# Fitting a minibinder to a probable nicotinate-nucleotide adenylyltransferase

This site on a probable nicotinate-nucleotide adenylyltransferase from Eubacteriales poses a problem of mixed chemistry. Its helices set charged side chains beside leucine and methionine, while its loops carry several aromatic rings. A binder has to cover nonpolar surface without leaving buried charges and polar groups unpaired.

All structures and binding effects described here are computed, and however plausible they seem, none has been measured.

Target sequence: MHTYRESGAAYTSFYFSKPLKIAVMGGTFDPIHYGHLVTAEAVRHQYDIGQVLFVPTGHPPHKKQSEVTHPEDRYLMTMLATETNPAFYVSRIEIERTGFTYTVDTIEELKGIYPANTEIFFITGADAFHEILTWKNAEHLLSSCTFVAATRPGYHRKELSERVEKLGKDFGDHLHFLEVPALSISSSDIRQRVREDRPIKYLLPESVENYIYKHALYGRTSAT

Starting minibinder, 85 residues: MSDISRLARRQLKAAEELAQRARRDPGEVTEAELLRLEQKPFQLADLVRRHPDPEVIRAVIRFFERYGDPDQKELAREIREEAAR

Structure prediction before any mutation:
Amino acid sequence: MHTYRESGAAYTSFYFSKPLKIAVMGGTFDPIHYGHLVTAEAVRHQYDIGQVLFVPTGHPPHKKQSEVTHPEDRYLMTMLATETNPAFYVSRIEIERTGFTYTVDTIEELKGIYPANTEIFFITGADAFHEILTWKNAEHLLSSCTFVAATRPGYHRKELSERVEKLGKDFGDHLHFLEVPALSISSSDIRQRVREDRPIKYLLPESVENYIYKHALYGRTSAT
Amino acid sequence: MSDISRLARRQLKAAEELAQRARRDPGEVTEAELLRLEQKPFQLADLVRRHPDPEVIRAVIRFFERYGDPDQKELAREIREEAAR
């Protein structure tokens, strides 16, 4: 590290006194909404996370590109939604990747970017985590990071706990449950509301609402 | 001014305030703030390179030239060259 310390000696990640903890929240974010943000903040607080990295999906292997809003729009909406939380960051890692995007590739690439001893927490919903456990590479992915399964109050954990126990007790330490506020907000409902000229105010940050209207996303009106 | 230009200006203001405080009181800079000082400027640079606004670009370049390490100062040079194309 040659001379960057001369401009501000306190500016290097190599001076951390303990391993950096990062959380990864993947999603299409079409659009991002308060359901995502509340979950991410709950995880940040519970695990003393230094950085929550929002990762808009790139080219998922089983989705048509024409059915997903352009990656740049999703990235910008996510930037707008997260800007007021200094611990929240947005990564272009998946949207700049050529070809299909897989979670395991994203985690491995992040491991190459961050210090070797960085703890990676992957934020997912409990239902989505059930799906992850069916993947061919689930055991590798479970060994690569800690998963945080966000649950609503009253979520019955038994089925998911039993599935993780079947993989082996070594993997149980890699799955955490975190109860978060129950927000029944979905991106698909927001998109439908815009198509029907119904309000979306208070479902997501105002800056994202304004972006949606200014860029005529989701088919709001034929006049525009 | 576009929403993106306003976003970039707010991000730049936050980065400047933190960089100024870190120079005034380096013993009080937390590990989370060190991460911010190192990483938020790159996020800001990516934003302004993809969504150029001449006034915002000039302000970001000045920030890197004043507060940036040698790599970030080189990034300022790259941004300046791209903006001139």
């Amino acid at each position: 590290m040659h001379t960057y310390r001369e401009s501000g000696a306190a500016y290097t990640s190599f001076y951390f006194s303990k391993p950096l903890k990062i959380a990864v929240m993947g999603g299409t974010f079409d659009p991002i909404h308060y359901g995502h943000l509340v979950t991410a903040e709950a995880v940040r607080h519970q695990y003393d996370i230094g950085q929550v990295l929002f990762v808009p999906t790139g080219h998922p292997p089983h989705k048509k590109q024409s059915e997903v809003t352009h990656p740049e729009d999703r990235y910008l909406m996510t930037m707008l939604a997260t800007e007021t939380n200094p611990a929240f960051y947005v990564s272009r890692i998946e949207i700049e990747r050529t070809g299909f995007t897989y979670t395991v590739d994203t985690i491995e690439e992040l491991k190459g970017i961050y210090p070797a001893n960085t703890e990676i927490f992957f934020i997912t919903g409990a239902d989505a985590f059930h799906e992850i456990l069916t993947w061919k590479n689930a055991e590798h992915l479970l060994s690569s990071c800690t998963f945080v399964a966000a649950t609503r109050p009253g979520y019955h954990r038994k089925e998911l706990s039993e599935r993780v126990e079947k993989l082996g007790k070594d993997f149980g330490d890699h799955l955490h449950f975190l109860e978060v506020p129950a927000l029944s907000i979905s991106s698909s409902d927001i998109r439908q509301r815009v198509r029907e000229d119904r309000p979306i105010k208070y479902l997501l940050p105002e800056s994202v609402e304004n972006y949606i209207y200014k860029h005529a996303l989701y088919g709001r009106t034929s006049a525009t | 001014m576009s929403d993106i230009s306003r976003l970039a200006r707010r991000q730049l203001k936050a980065a400047e305030e933190l960089a100024q405080r870190a120079r005034r009181d380096p013993g009080e800079v937390t590990e989370a703030e060190l991460l911010r000082l190192e990483q938020k400027p790159f996020q800001l640079a990516d934003l302004v390179r993809r969504h150029p606004d001449p006034e915002v670009i000039r302000a970001v370049i000045r920030f890197f030239e004043r507060y940036g390490d040698p790599d970030q100062k080189e990034l300022a040079r790259e941004i300046r060259e791209e903006a001139a194309r």

Each mutant is made from the running best, initially the starting minibinder, and compared with it. Mutations always name binder residues.

## p.Phe42Val

The p.Phe42Val variant is predicted to bind the target more tightly than the running best. Neither side chain at this position in binder helix 2 makes steady contact with the target, so the effect appears indirect.

The pose shifts. Binder Gln11 now rests against target Glu83, binder Leu34 meets target Phe16, and binder Gln39 hydrogen-bonds to target Tyr114, while binder Glu31 and Lys40 give up some contacts. The smaller side chain may let the helix settle differently. This mutant becomes the running best.

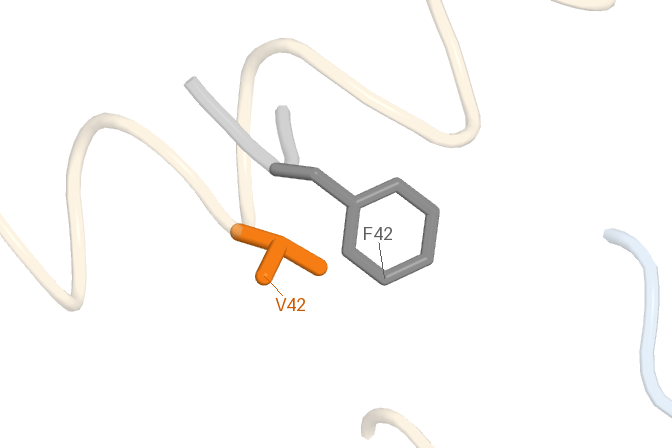
Close-up of p.Phe42Val, with the old side chain gray and the new one orange; target residues, blue in other close-ups, are too distant to be drawn. Only one of the repeated predictions is pictured each time, with dashes for its possible hydrogen bonds; a bond that most other predictions lack is treated as absent in the text.

## p.Asp25Leu/p.Glu31Leu/p.Leu35Ser

Carrying p.Asp25Leu/p.Glu31Leu/p.Leu35Ser, the binder is expected to bind far worse than the running best. In helix 2, Leu35 lies against target Gln51 and Tyr114, whereas serine offers only a hydrogen bond to Gln51. Position 31 touches target Phe16 as either residue, and loop position 25 has no steady partner before or after.

The pose moves, and the contacts gained with Val42 disappear. Lost nonpolar bulk at position 35 is a plausible cause, though that mutation is not tested alone.

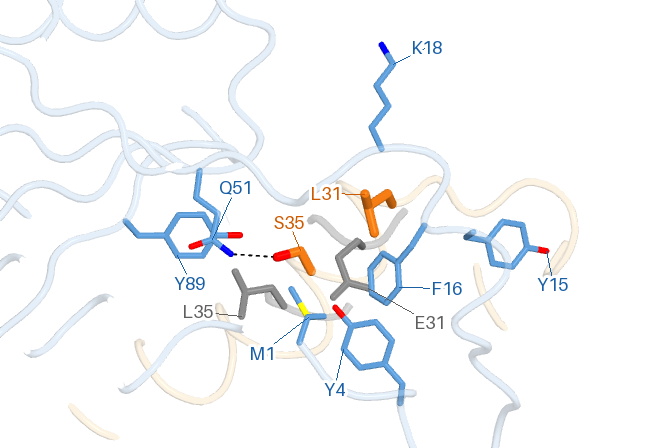
The p.Leu35Ser and p.Glu31Leu mutations, with target residues including Tyr15, Phe16, Gln51 and Tyr89.

## p.Ala14Arg/p.Ala32Leu/p.Leu35Phe

The predicted binding outlook for p.Ala14Arg/p.Ala32Leu/p.Leu35Phe is positive. In a shifted pose, Phe35 keeps the leucine's contact with target Tyr114 and trades target Gln51 for Tyr11, Phe14, Phe16 and Leu20, a largely aromatic cluster well suited to a phenyl ring. Leu32 retains the alanine's contact with target Gly50 and also reaches Phe16.

In helix 1, where Ala14 has no steady partner, arginine forms a salt bridge with target Glu83 and hydrogen-bonds to its backbone. Any of these changes could contribute. All three are carried forward, with Val42, in the new running best.

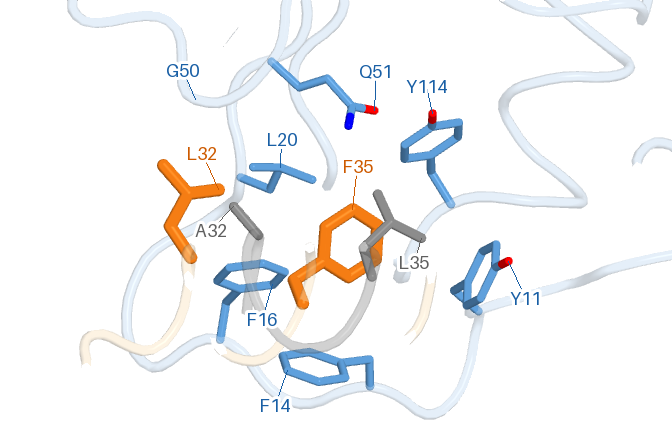
The p.Leu35Phe and p.Ala32Leu mutations among target Tyr11, Phe14, Phe16, Leu20, Gly50, Gln51 and Tyr114.

## p.His51Trp

Computed affinity for p.His51Trp shows a steep decline from the running best. His51, in a binder loop, touches target Glu72 and Leu76 and hydrogen-bonds to the glutamate. Tryptophan keeps the packing and extends it to target Tyr75, but loses the hydrogen bond.

Bonds from binder Gln39 to target Tyr114 and from binder Gln43 to target Tyr75 also vanish. The larger ring seems to add surface at the expense of more useful polar pairings.

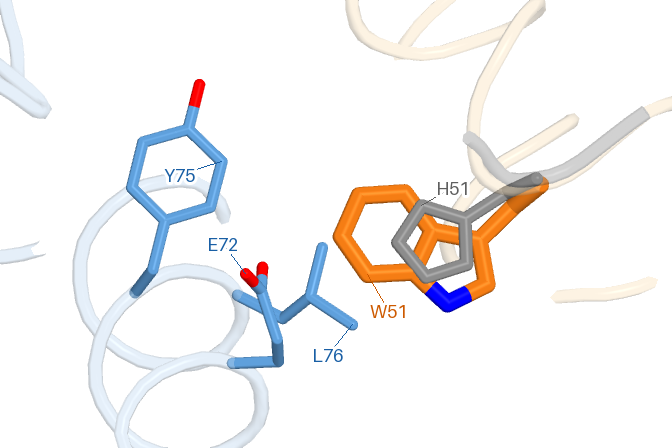
The p.His51Trp mutation beside target Glu72, Tyr75 and Leu76.

## p.Asp3Ile/p.Glu38Phe/p.Ile79Leu

Here p.Asp3Ile/p.Glu38Phe/p.Ile79Leu is examined, and modelled binding is greatly diminished. In helix 1, Asp3 only grazes target Leu80 and Lys214, while isoleucine sits against target Leu80 and Tyr211. Phe38, in helix 2, touches target Tyr11 and Phe14 just as the glutamate does. Position 79, in helix 4, makes no steady contact either way.

As the pose shifts, binder Ile4 leaves target Leu80 and binder Asp46 loses its salt bridge to target Arg92. Such losses may outweigh the new packing.

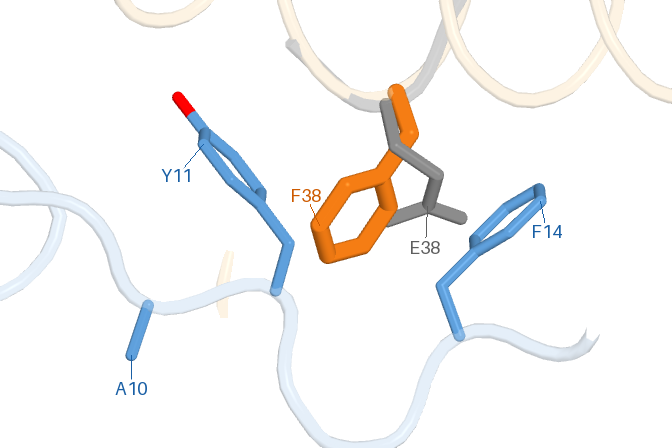
The p.Glu38Phe mutation with target Ala10, Tyr11 and Phe14.

## p.Asp3Ile/p.Gln11Met/p.Glu38Phe

The p.Asp3Ile/p.Gln11Met/p.Glu38Phe variant is predicted to bind about as tightly as the running best. Ile3 contacts target Leu80, Tyr211 and Lys214, and Phe38 keeps only target Phe14. In helix 1, Met11 exchanges the glutamine's packing and backbone hydrogen bond at target Glu83 for nonpolar contact with target Met79.

Binder Ile4, Leu7 and Phe35 each lose some packing. Gains and losses appear to cancel, and the running best is unchanged.

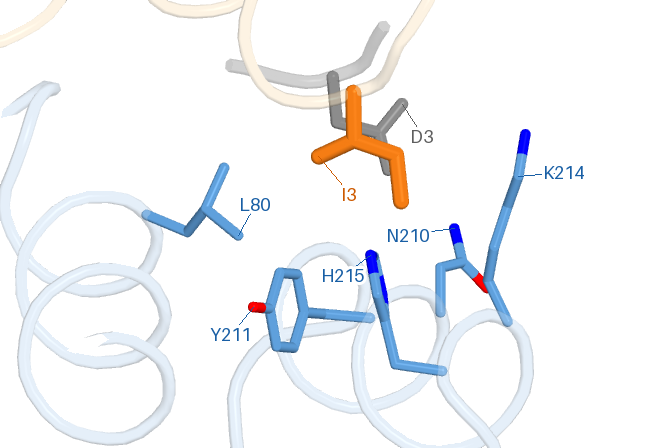
The p.Asp3Ile mutation with target Leu80, Asn210, Tyr211, Lys214 and His215.

## p.Asp3Ile/p.Glu38Phe/p.Asp71Ser

With p.Asp3Ile/p.Glu38Phe/p.Asp71Ser, the binder is expected to bind much worse than the running best. Ile3 again reaches target Leu80 and Tyr211, but the pose moves and Phe38 has no lasting partner. Position 71, in helix 4, has none before or after.

Binder Ile4 again leaves target Leu80, binder Asp46 loses its bridge to target Arg92, and binder His51 stops packing against target Glu72. The cost seems spread across the interface.

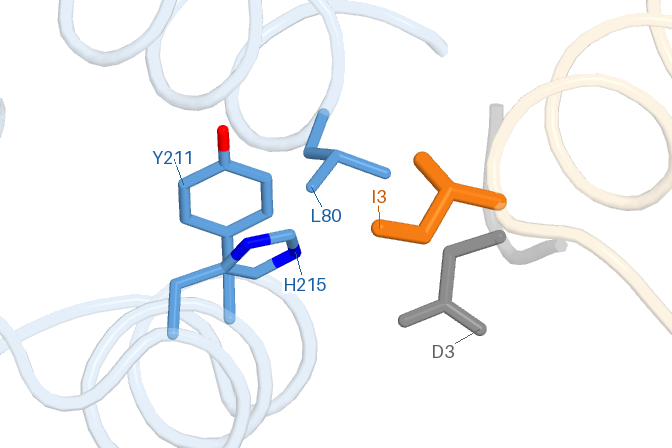
The p.Asp3Ile mutation near target Leu80, Tyr211 and His215.

## p.Glu38Phe

For p.Glu38Phe alone, the predicted binding outlook is negative. Glu38 lies against target Tyr11 and Phe14, which might seem to invite another ring, yet phenylalanine holds neither in the shifted pose. Binder Gln43 loses its hydrogen bond to target Tyr75, and binder Asp46 its bridge to target Arg92.

This mutation may therefore have burdened the three preceding mutants, although it cannot by itself explain their differing outcomes.

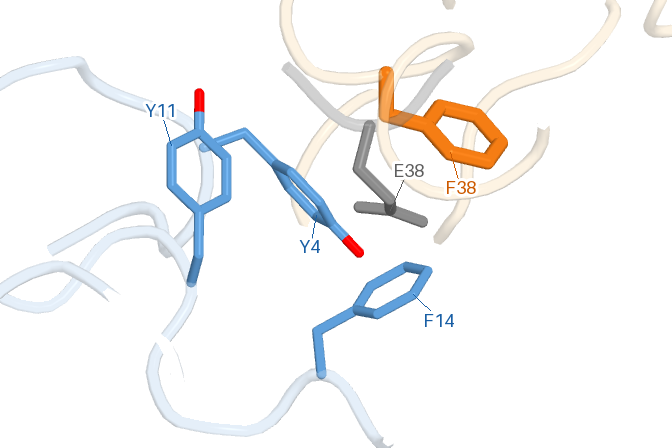
The p.Glu38Phe mutation with target Tyr4, Tyr11 and Phe14.

## p.Leu7Arg

Computed affinity for p.Leu7Arg falls far below that of the running best. Leu7, in helix 1, nestles against target Met79, Leu80 and Glu83. The mutant cannot be placed reliably on the target, so its contacts are unknown. Despite the nearby glutamate, a long, charged side chain probably fits poorly against the methionine and leucine.

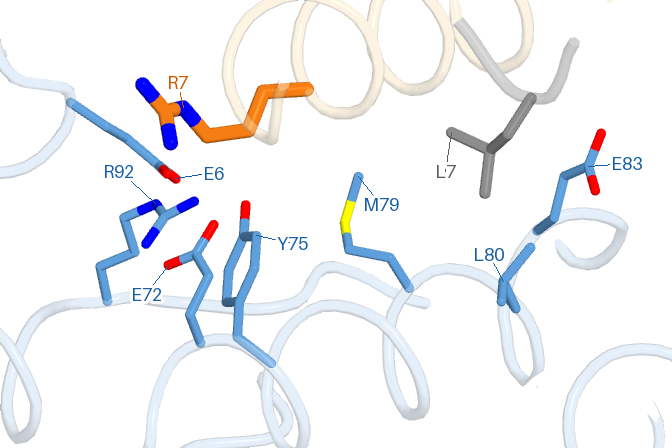
The p.Leu7Arg variant laid onto the running best's pose, with target residues including Met79, Leu80 and Glu83.

## p.Leu32Lys/p.Arg50Trp/p.Arg85Met

This mutant introduces p.Leu32Lys/p.Arg50Trp/p.Arg85Met, and modelled binding is sharply reduced. Lys32 forms a salt bridge with target Asp48 in place of the leucine's packing on target Phe16 and Gly50. In helix 2, Trp50 stays against target Arg92 and removes a close pairing of positive charges, but the salt bridge to target Glu96 gives way to packing and a hydrogen bond. Terminal position 85 has no steady contact in either form.

The pose shifts, and binder Phe35 and Gln39 lose their contacts with target Tyr114. Disturbing the aromatic cluster may be part of the cost.

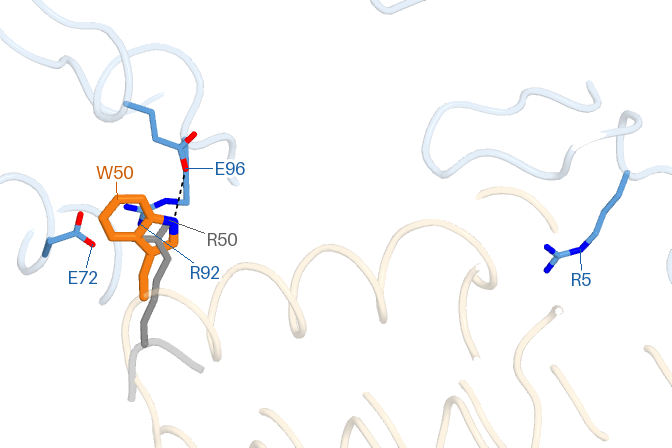
The p.Arg50Trp mutation with target Arg5, Glu72, Arg92 and Glu96.

## p.Gln11Asp/p.Asp46Trp/p.Leu47Trp

The p.Gln11Asp/p.Asp46Trp/p.Leu47Trp variant is predicted to bind far less tightly than the running best. No dependable pose emerges, leaving only the old contacts as clues.

Gln11 bonds to the backbone of target Glu83, a residue that could repel aspartate. In helix 2, tryptophan cannot reproduce the salt bridge from Asp46 to target Arg92. Leu47 only brushes target Tyr75, Leu76, Met79 and Arg92, but that need not mean there is room for a large ring.

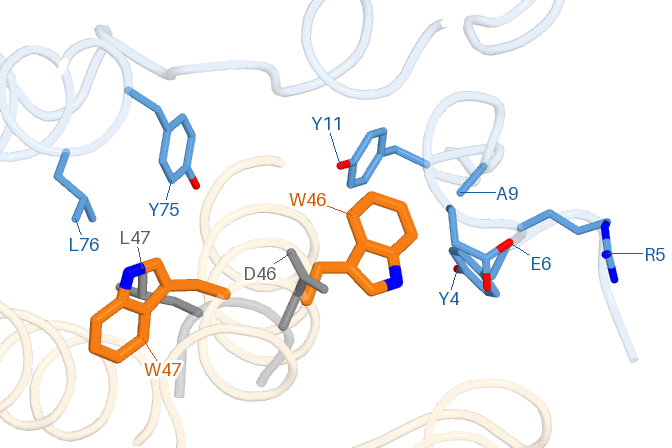
The p.Asp46Trp and p.Leu47Trp mutations, with target residues including Tyr4, Glu6, Tyr75 and Leu76.

## p.Phe35Ile/p.Arg49Asn/p.Arg85Lys

Carrying p.Phe35Ile/p.Arg49Asn/p.Arg85Lys, the binder is expected to bind far worse than the running best. Its placement is too uncertain to assign contacts. Before mutation, Arg49 in helix 2 just skims target Tyr4 and Arg85 has no steady partner, while Phe35 sits in the target's aromatic cluster. Replacing that flat ring with a smaller, branched side chain is the likeliest cause, though it is not isolated.

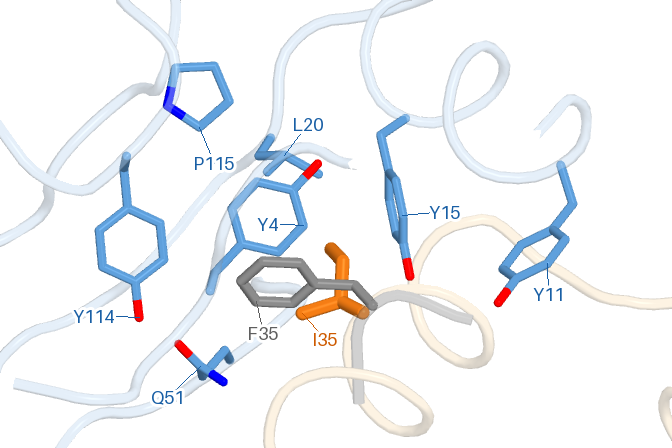
The p.Phe35Ile mutation, with target residues including Tyr11, Leu20, Gln51 and Tyr114.

## p.Glu38Gly/p.Gln43Tyr/p.Asp46Lys

The predicted binding outlook for p.Glu38Gly/p.Gln43Tyr/p.Asp46Lys is strongly negative. Gln43, in helix 2, hydrogen-bonds to target Glu6, Tyr75 and the Val90 backbone, and lies against target Met79 and Tyr89. Tyrosine retains only the methionine contact.

Lys46 loses the bridge to target Arg92 and merely grazes target Tyr4, while Gly38 keeps just a faint touch on target Tyr11. Together the mutations remove much of a polar network, which probably explains the decline.

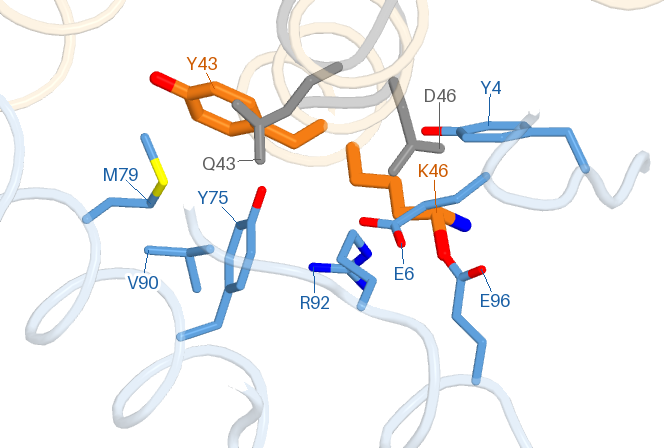
The p.Gln43Tyr and p.Asp46Lys mutations, with target residues including Glu6, Tyr75, Met79, Val90 and Arg92.

## p.Leu7Arg/p.Phe35Tyr/p.Arg49Asn

Computed affinity for p.Leu7Arg/p.Phe35Tyr/p.Arg49Asn shows a large drop from the running best. Without a trustworthy pose, it is unclear what replaces the packing of binder Leu7 and Phe35 or the light touch of Arg49 on target Tyr4. Since p.Leu7Arg alone has a similar result, this mutant says little about the other two mutations.

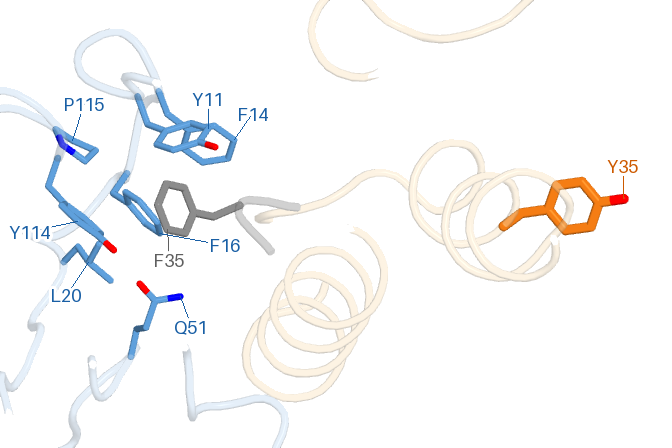
The p.Phe35Tyr mutation, with the variant laid onto the running best's pose near target Tyr11, Phe14, Phe16, Leu20 and Tyr114.

## p.Phe35Tyr/p.Gln39His/p.Val42Tyr

Here p.Phe35Tyr/p.Gln39His/p.Val42Tyr is examined, and modelled binding is much weakened. Tyr35 keeps target Phe14, Phe16 and Leu20 but loses Tyr11 and Tyr114. Gln39, also in helix 2, hydrogen-bonds to target Gln51 and Tyr114 and rests on Tyr11 and Tyr89, whereas histidine meets only target Ala10. Val42 contacts target Tyr4 in the running best, but tyrosine there scarcely reaches target His2.

All three replacements are larger yet engage the target less, suggesting that this face tolerates added bulk poorly.

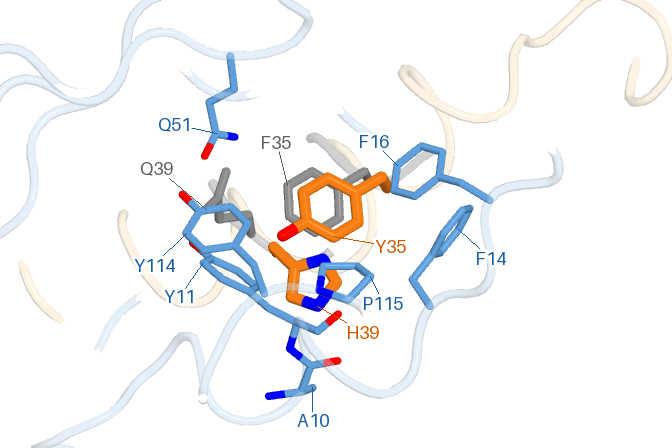
The p.Phe35Tyr and p.Gln39His mutations, with target residues including Ala10, Tyr11, Phe14, Gln51 and Tyr114.

## p.Ala14Arg/p.Ala32Leu/p.Leu35Phe/p.Phe42Val

The best design overall combines these four mutations. It is predicted to bind far better than the starting minibinder, and its interface is modelled with confidence.

Final sequence: MSDISRLARRQLKRAEELAQRARRDPGEVTELELFRLEQKPVQLADLVRRHPDPEVIRAVIRFFERYGDPDQKELAREIREEAAR

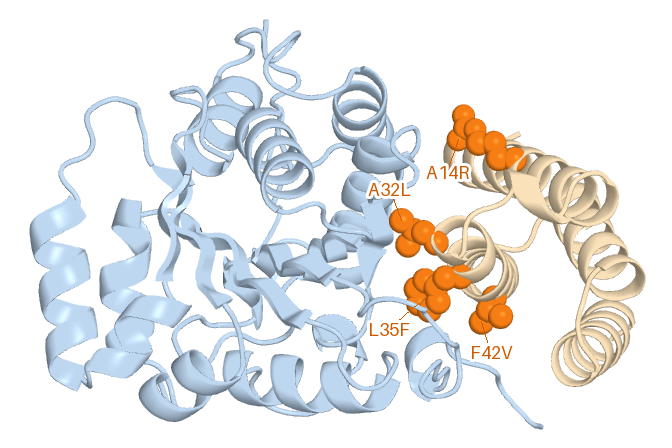
The whole final complex, with the target pale blue, the binder pale orange and side chains that differ from the start as orange spheres.

## What the predictions favor

The predictions favor nonpolar cover in two places. Binder Ile4 and Leu7 lie on target Leu76, Met79 and Leu80, while binder Leu32 and Phe35 meet the cluster around target Phe16. Position 42 does best with compact valine among the residues tried. Leu32, Phe35 and Arg14 are supported as a set.

Elsewhere the modelled interface relies on matched polar groups. Binder Arg10, Gln11 and Arg14 engage target Glu83, and the amides of binder Gln39 and Gln43 supply hydrogen bonds along helix 2. Binder Asp46, Arg50 and His51 pair with target Arg92, Glu96 and Glu72, respectively.

Single mutations argue against arginine at binder position 7, phenylalanine at 38 and tryptophan at 51. Combined mutations suggest, less directly, keeping position 32 uncharged, retaining phenylalanine at 35, and avoiding rings in place of the polar side chains at 39, 43, 46 and 50.